The target was the N-terminal MTTase domain of a probable threonylcarbamoyladenosine tRNA methylthiotransferase from Pyrococcus horikoshii. Its site combined a largely hydrophobic surface of helix and strand with an adjoining acidic loop. The binder was an antibody Fv.

Target sequence: VKVYIENYGCARNRADGEIMAALLYLSGHEIVESPEESEIVVVNSCAVKDPTERKIARRIRELLDNGKKVIVTGCLPHVNPDVIDERVSAILGVKSIDRIVQAVEYAMR

Starting design: VH: QVQLVQSGAEVKKPGASVKVSCKAFGYTSDFPPIHWVRQAPGQGLEWVGWIILISGIKRYAQKFQGRVTMTRDTSISTAYMELSRLRSDDTAVYYCARYDKEGGKESVSWGQGTMVTVSS VL: DIQMTQSPSSVSASVGDRVTIACQASQYIRDLLNWYQQRPGKAPQLLIYKASTLQSGVPSRFSGSGSGTDFTLTINSLQPEDFATYYCQQRYNQRYTFGGGTKLEIK

All structures and binding effects were computed rather than measured. Binder residues are labelled heavy or light and numbered sequentially along each chain. Each trial modified the working design, the best obtained up to that point.

In trial 1, the predicted effect of heavy Lys101→Tyr + heavy Gly103→Asp on binding was essentially neutral. In CDR-H3, the lysine had formed a salt bridge with target Glu86, and the glycine a backbone hydrogen bond with target Arg109. The variant docked differently, its tyrosine against target Tyr25 and Glu30 and its aspartate near the like-charged Glu33, so the tie revealed little about the original contacts. The starting design was retained.

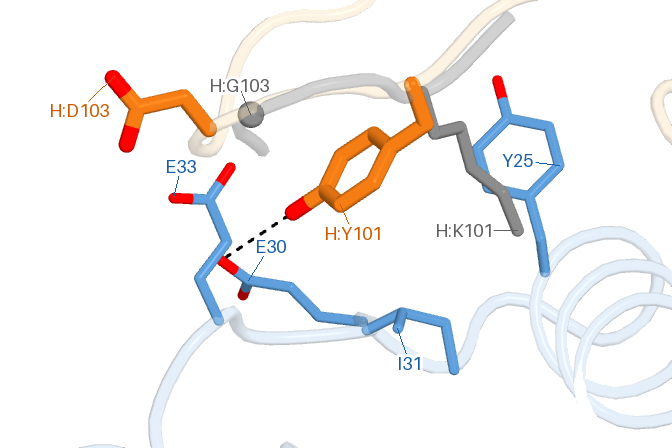
Heavy Lys101→Tyr + heavy Gly103→Asp (old side chains gray, new orange) near target Tyr25, Glu30 and Glu33 (blue), with the old binder superimposed on the new pose. Dashes in these pictures mark polar contacts in a single prediction; the text goes by what most predictions agree on, which may be fewer bonds.

In trial 2, carrying heavy Phe31→Ile was predicted to lower affinity sharply. The CDR-H1 phenylalanine had nestled among target Ala90, Leu92, Gln102, Ala103 and Tyr106, whereas the variant could not be placed reliably. Hydrophobicity alone appeared insufficient, perhaps because a smaller, branched side chain could not fill the space occupied by the ring.

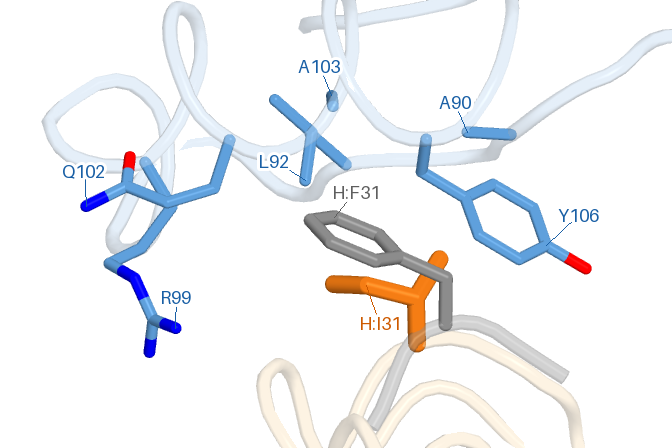
Heavy Phe31→Ile, superimposed on the earlier pose, with target Leu92, Ala103 and Tyr106.

Versus the working design, heavy Ser55→Asp (trial 3) was predicted to bind better. The CDR-H2 serine had only grazed target Ile91, Gly93 and Ser96, while aspartate hydrogen-bonded to the Gly93 backbone. Its longer reach and strongly accepting carboxylate probably explained the gain. The mutation was carried forward.

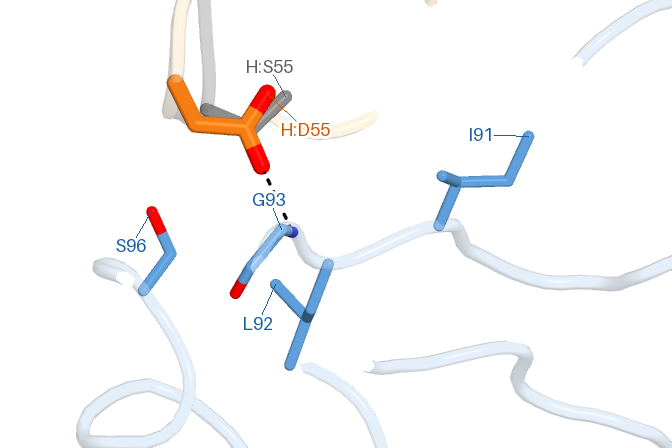
Heavy Ser55→Asp with target Ile91, Gly93 and Ser96.

In trial 4, the binding prediction for light Arg30→Trp + light Arg91→Tyr was a large loss. The arginines, in CDR-L1 and CDR-L3, had formed salt bridges with target Asp85 and Glu86, respectively. Tryptophan found no lasting partner, and tyrosine merely rested against Glu86. Removing positive charge opposite the acidic loop was a plausible cause, although neither mutation was isolated.

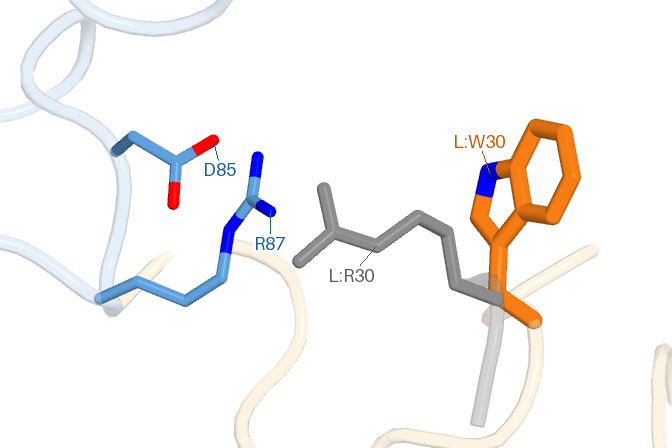
Light Arg30→Trp with target Asp85 and Arg87.

With heavy Ile54→Ser + light Gln94→Ser (trial 5), affinity was expected to fall. In CDR-H2, packing against target Leu92 gave way to glancing contacts. In CDR-L3, serine hydrogen-bonded to target Asp82 but lost the glutamine's bond to the target Ile84 backbone. Either shortened side chain could have been responsible.

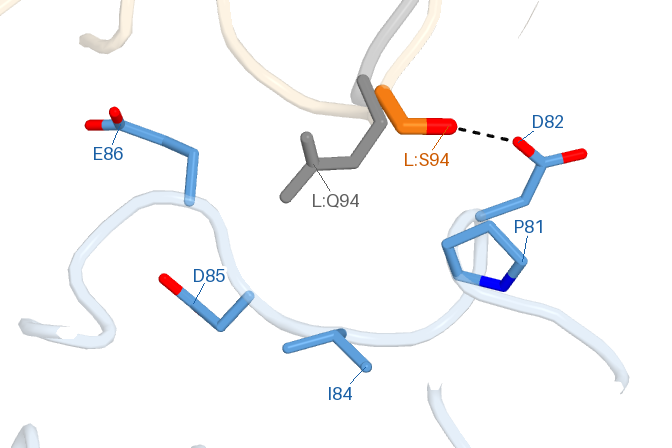
Light Gln94→Ser with target Asp82 and Ile84.

Against the working design, light Arg95→Gln + light Tyr96→Met (trial 6) was modelled to bind about equally well and was not kept. The arginine's salt bridge with target Asp82 became a hydrogen bond, and methionine abandoned the tyrosine's contact with target Glu86. A salt bridge between heavy Asp30 and target Arg99 also disappeared. These CDR-L3 positions seemed tolerant, at least when changed together.

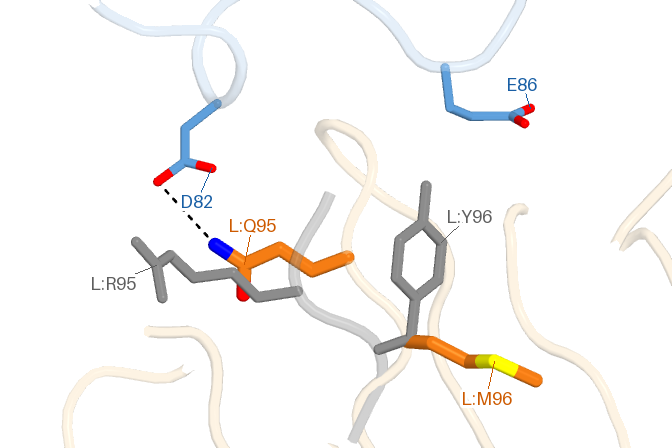
Light Arg95→Gln + light Tyr96→Met with target Asp82 and Glu86.

In trial 7, the computed result for heavy Asp30→Asn + heavy Lys101→Arg was a large loss of binding. Neutralizing the CDR-H1 aspartate removed its salt bridge with target Arg99, while the CDR-H3 arginine preserved the lysine's bonds to target Glu86 and also touched Arg87. The contacts did not explain so large a loss, since the same bridge had vanished harmlessly in trial 6.

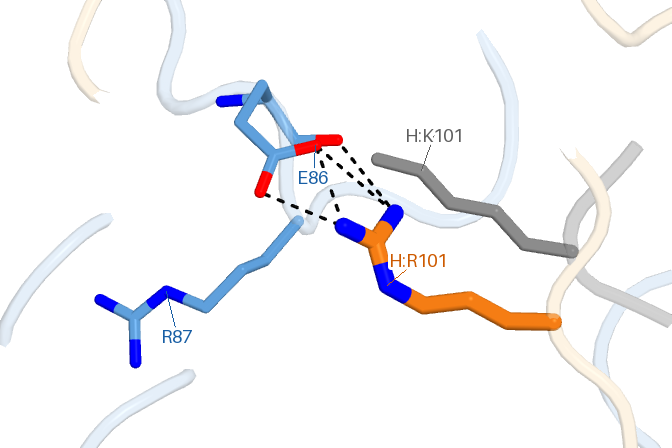
Heavy Lys101→Arg with target Glu86 and Arg87.

For a binder carrying heavy Ile54→Glu + heavy Asp100→Met (trial 8), predicted affinity fell steeply. The isoleucine had lain against target Leu92, and the CDR-H3 aspartate had hydrogen-bonded to target Tyr106. No dependable binding mode emerged afterwards. Placing charge beside a nonpolar residue, removing a good hydrogen-bond acceptor, or both may have mattered.

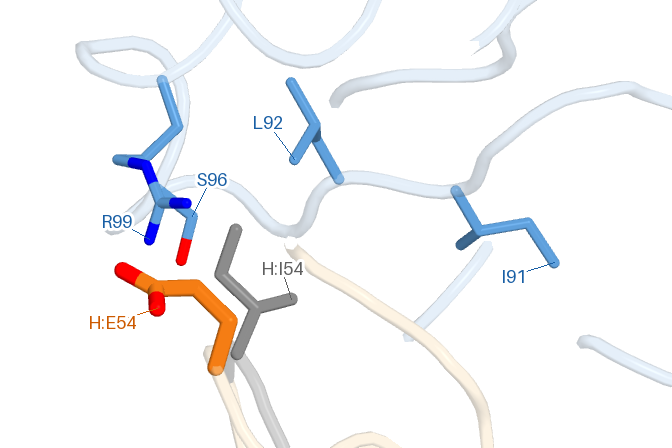
Heavy Ile54→Glu, superimposed on the earlier pose, with target Leu92, Ser96 and Arg99.

Relative to the working design, heavy Tyr27→Lys + heavy Ile57→Leu (trial 9) was predicted to bind worse. Neither residue at the CDR-H1 position engaged the target consistently. In CDR-H2, leucine still met target Pro77 and His78 but exchanged Pro81 for Ile91, and heavy Arg59 lost its packing against target Asp82. Altered branching may have impaired the fit, although an indirect effect of the lysine remained possible.

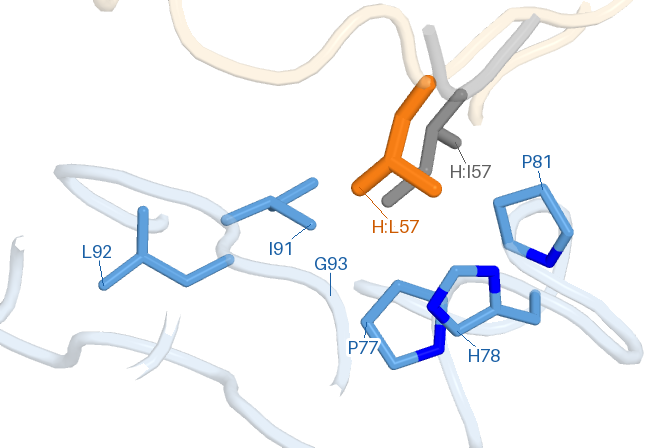
Heavy Ile57→Leu with target Pro77, His78, Pro81 and Ile91.

In trial 10, the binding prediction for heavy Lys101→Asp + light Asn93→Arg was little change, and neither was adopted. The charge reversal broke the bonds to target Glu86, but the new aspartate made a backbone hydrogen bond to target Arg109, which also gained a salt bridge with heavy Asp100. These contacts may have compensated. The CDR-L3 arginine, like the asparagine, only brushed the target.

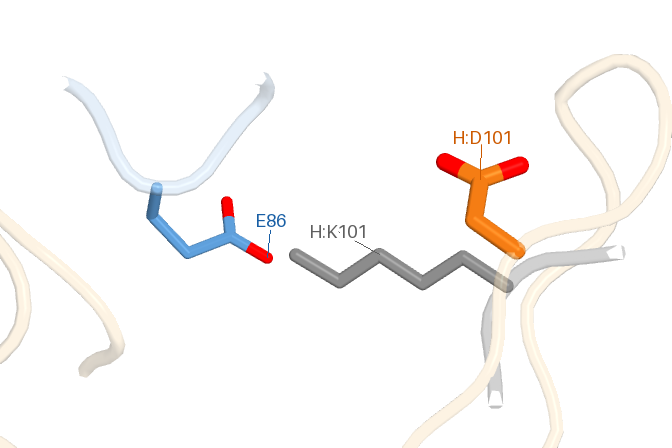
Heavy Lys101→Asp with target Glu86.

With light Arg30→Gln (trial 11), affinity was expected to hold roughly steady, so arginine was retained. Glutamine gave up both the salt bridge with target Asp85 and the proximity to the like-charged target Arg87, effects that may have cancelled. The loss in trial 4 therefore more likely arose from light Arg91→Tyr or from the tryptophan's bulk.

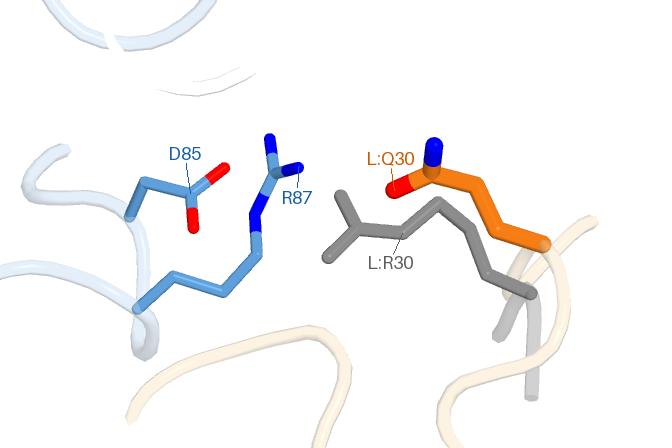
Light Arg30→Gln with target Asp85 and Arg87.

Versus the working design, heavy Ile57→Tyr (trial 12) was computed to bind far worse. Tyrosine kept target Pro77 and His78 and reached Ile91 and Gly93, but left Pro81. Heavy Arg59 again stopped packing against target Asp82. This single mutation suggested that shape mattered more here than additional contact.

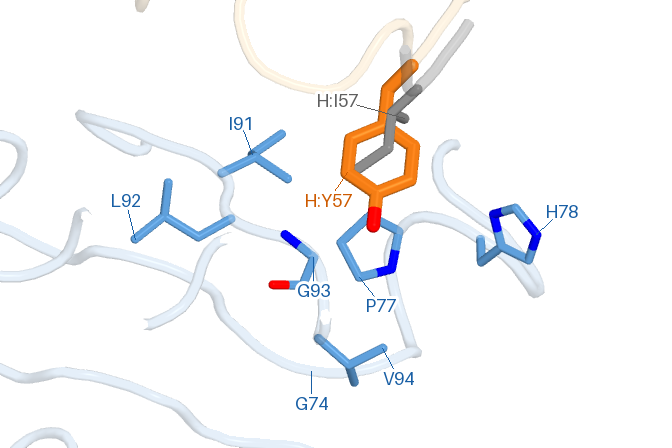
Heavy Ile57→Tyr with target Pro77, His78, Ile91 and Gly93.

In trial 13, the predicted outcome of heavy Phe31→Val + heavy Asp55→Ser was a large loss of binding. The pair removed the ring lying against target Leu92 and Tyr106 and the carboxylate bonded to target Gly93, and the complex could no longer be modelled with confidence. Trials 2 and 3 suggested that both changes contributed.

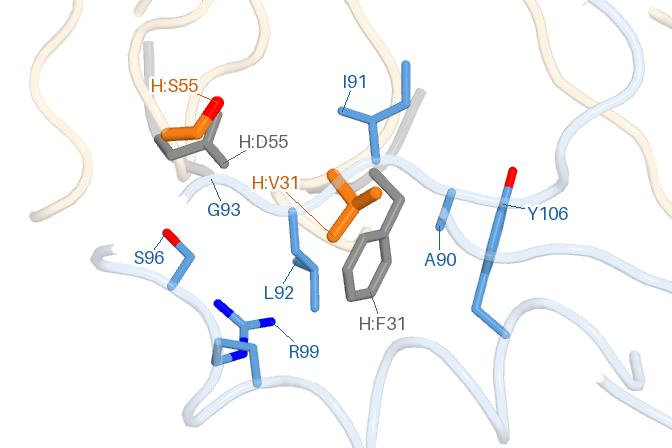
Heavy Phe31→Val + heavy Asp55→Ser, superimposed on the earlier pose, with target Leu92, Gly93 and Tyr106.

When the binder carried light Gln94→Thr (trial 14), its modelled affinity fell. Threonine touched and hydrogen-bonded to target Asp82 but, like serine earlier, missed the target Ile84 backbone. The bridge from heavy Asp30 to target Arg99 was also lost. Glutamine's length probably allowed a backbone bond that short hydroxyl side chains could not replace.

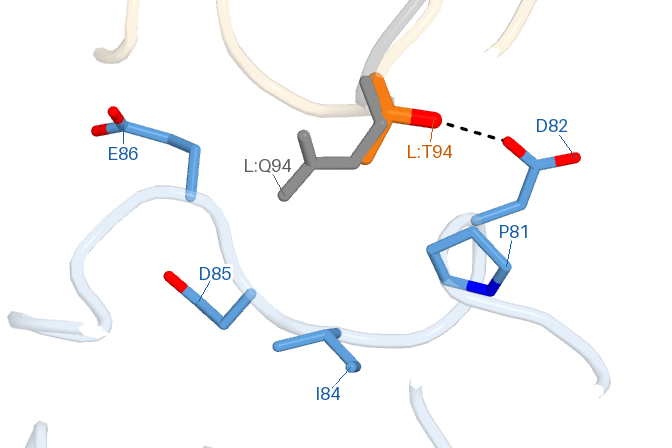
Light Gln94→Thr with target Asp82 and Ile84.

Compared with the working design, heavy Pro33→Lys + light Arg91→Lys (trial 15) was predicted to bind better, and both were carried forward. The CDR-H1 lysine lightly approached target Glu86, where proline had made no stable contact. The CDR-L3 lysine kept the salt bridge to Glu86 and added packing. Meanwhile, heavy Lys101 and Glu102 gained backbone hydrogen bonds to target Tyr106 as heavy Gly103 released target Arg109. Extra positive charge near the acidic loop or this CDR-H3 rearrangement may have helped, but neither mutation could be credited alone.

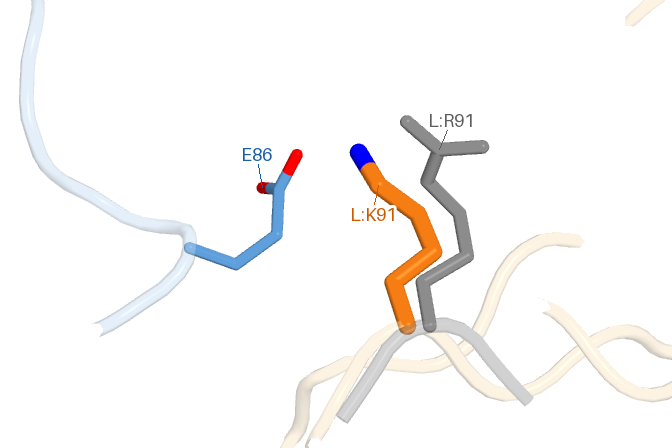
Light Arg91→Lys with target Glu86.

In trial 16, the binding prediction for heavy Ile57→Met + heavy Gly103→Val was a large loss. Methionine kept target Pro77 but traded His78 and Pro81 for Ile91. Valine's backbone bonded to target Arg109, whereas glycine's had bonded to Tyr106. Heavy Ile52 and Ile54 also lost packing against target Ile91 and Ser96, respectively. A poorer CDR-H2 fit or a less flexible CDR-H3 could have been responsible.

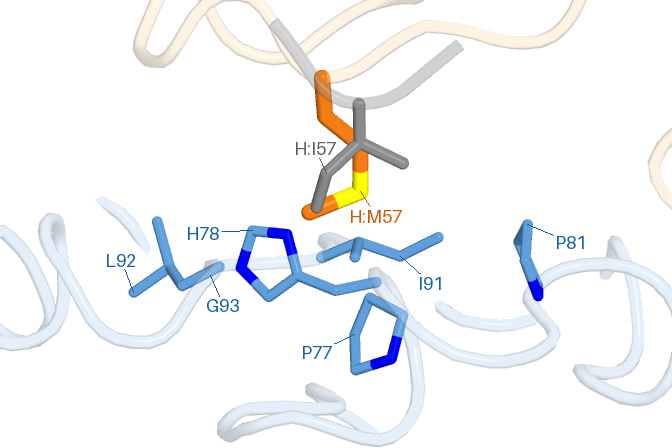
Heavy Ile57→Met with target Pro77, His78, Pro81 and Ile91.

The best design overall carried heavy Pro33→Lys + heavy Ser55→Asp + light Arg91→Lys. It was predicted to bind far better than the starting design, with a confidently modelled interface.

Final design: VH: QVQLVQSGAEVKKPGASVKVSCKAFGYTSDFPKIHWVRQAPGQGLEWVGWIILIDGIKRYAQKFQGRVTMTRDTSISTAYMELSRLRSDDTAVYYCARYDKEGGKESVSWGQGTMVTVSS VL: DIQMTQSPSSVSASVGDRVTIACQASQYIRDLLNWYQQRPGKAPQLLIYKASTLQSGVPSRFSGSGSGTDFTLTINSLQPEDFATYYCQQKYNQRYTFGGGTKLEIK

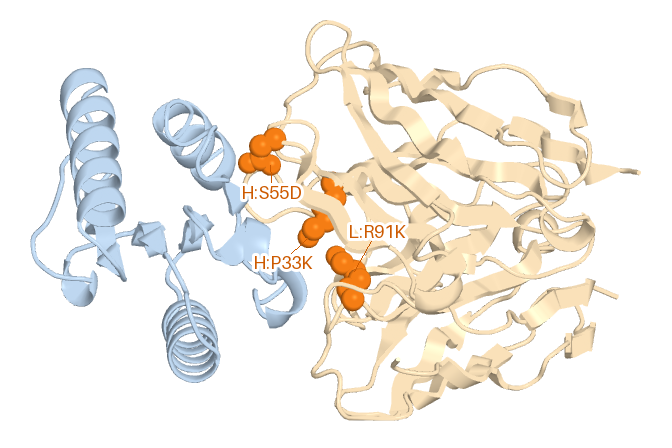
The final complex, with the target pale blue, the binder pale orange and side chains differing from the start as orange spheres.

Overall, the predictions favored close hydrophobic fit from heavy Phe31, against target Leu92, Ala103 and Tyr106, and from heavy Ile57, against target Pro77, His78 and Pro81. They also favored polar side chains long enough to reach the target backbone: heavy Asp55 at Gly93 and light Gln94 at Ile84. Around target Glu86 they preferred positive charge, supplied jointly by heavy Lys33 and light Lys91, although the salt bridges of light Arg30, light Arg95 and heavy Lys101 were dispensable in some variants. They disfavored smaller aliphatic residues at heavy 31, tyrosine at heavy 57 and short hydroxyl side chains at light 94. On the weaker evidence of paired mutations, they also argued against leucine or methionine at heavy 57, polar residues at heavy 54 and an uncharged aromatic residue at light 91.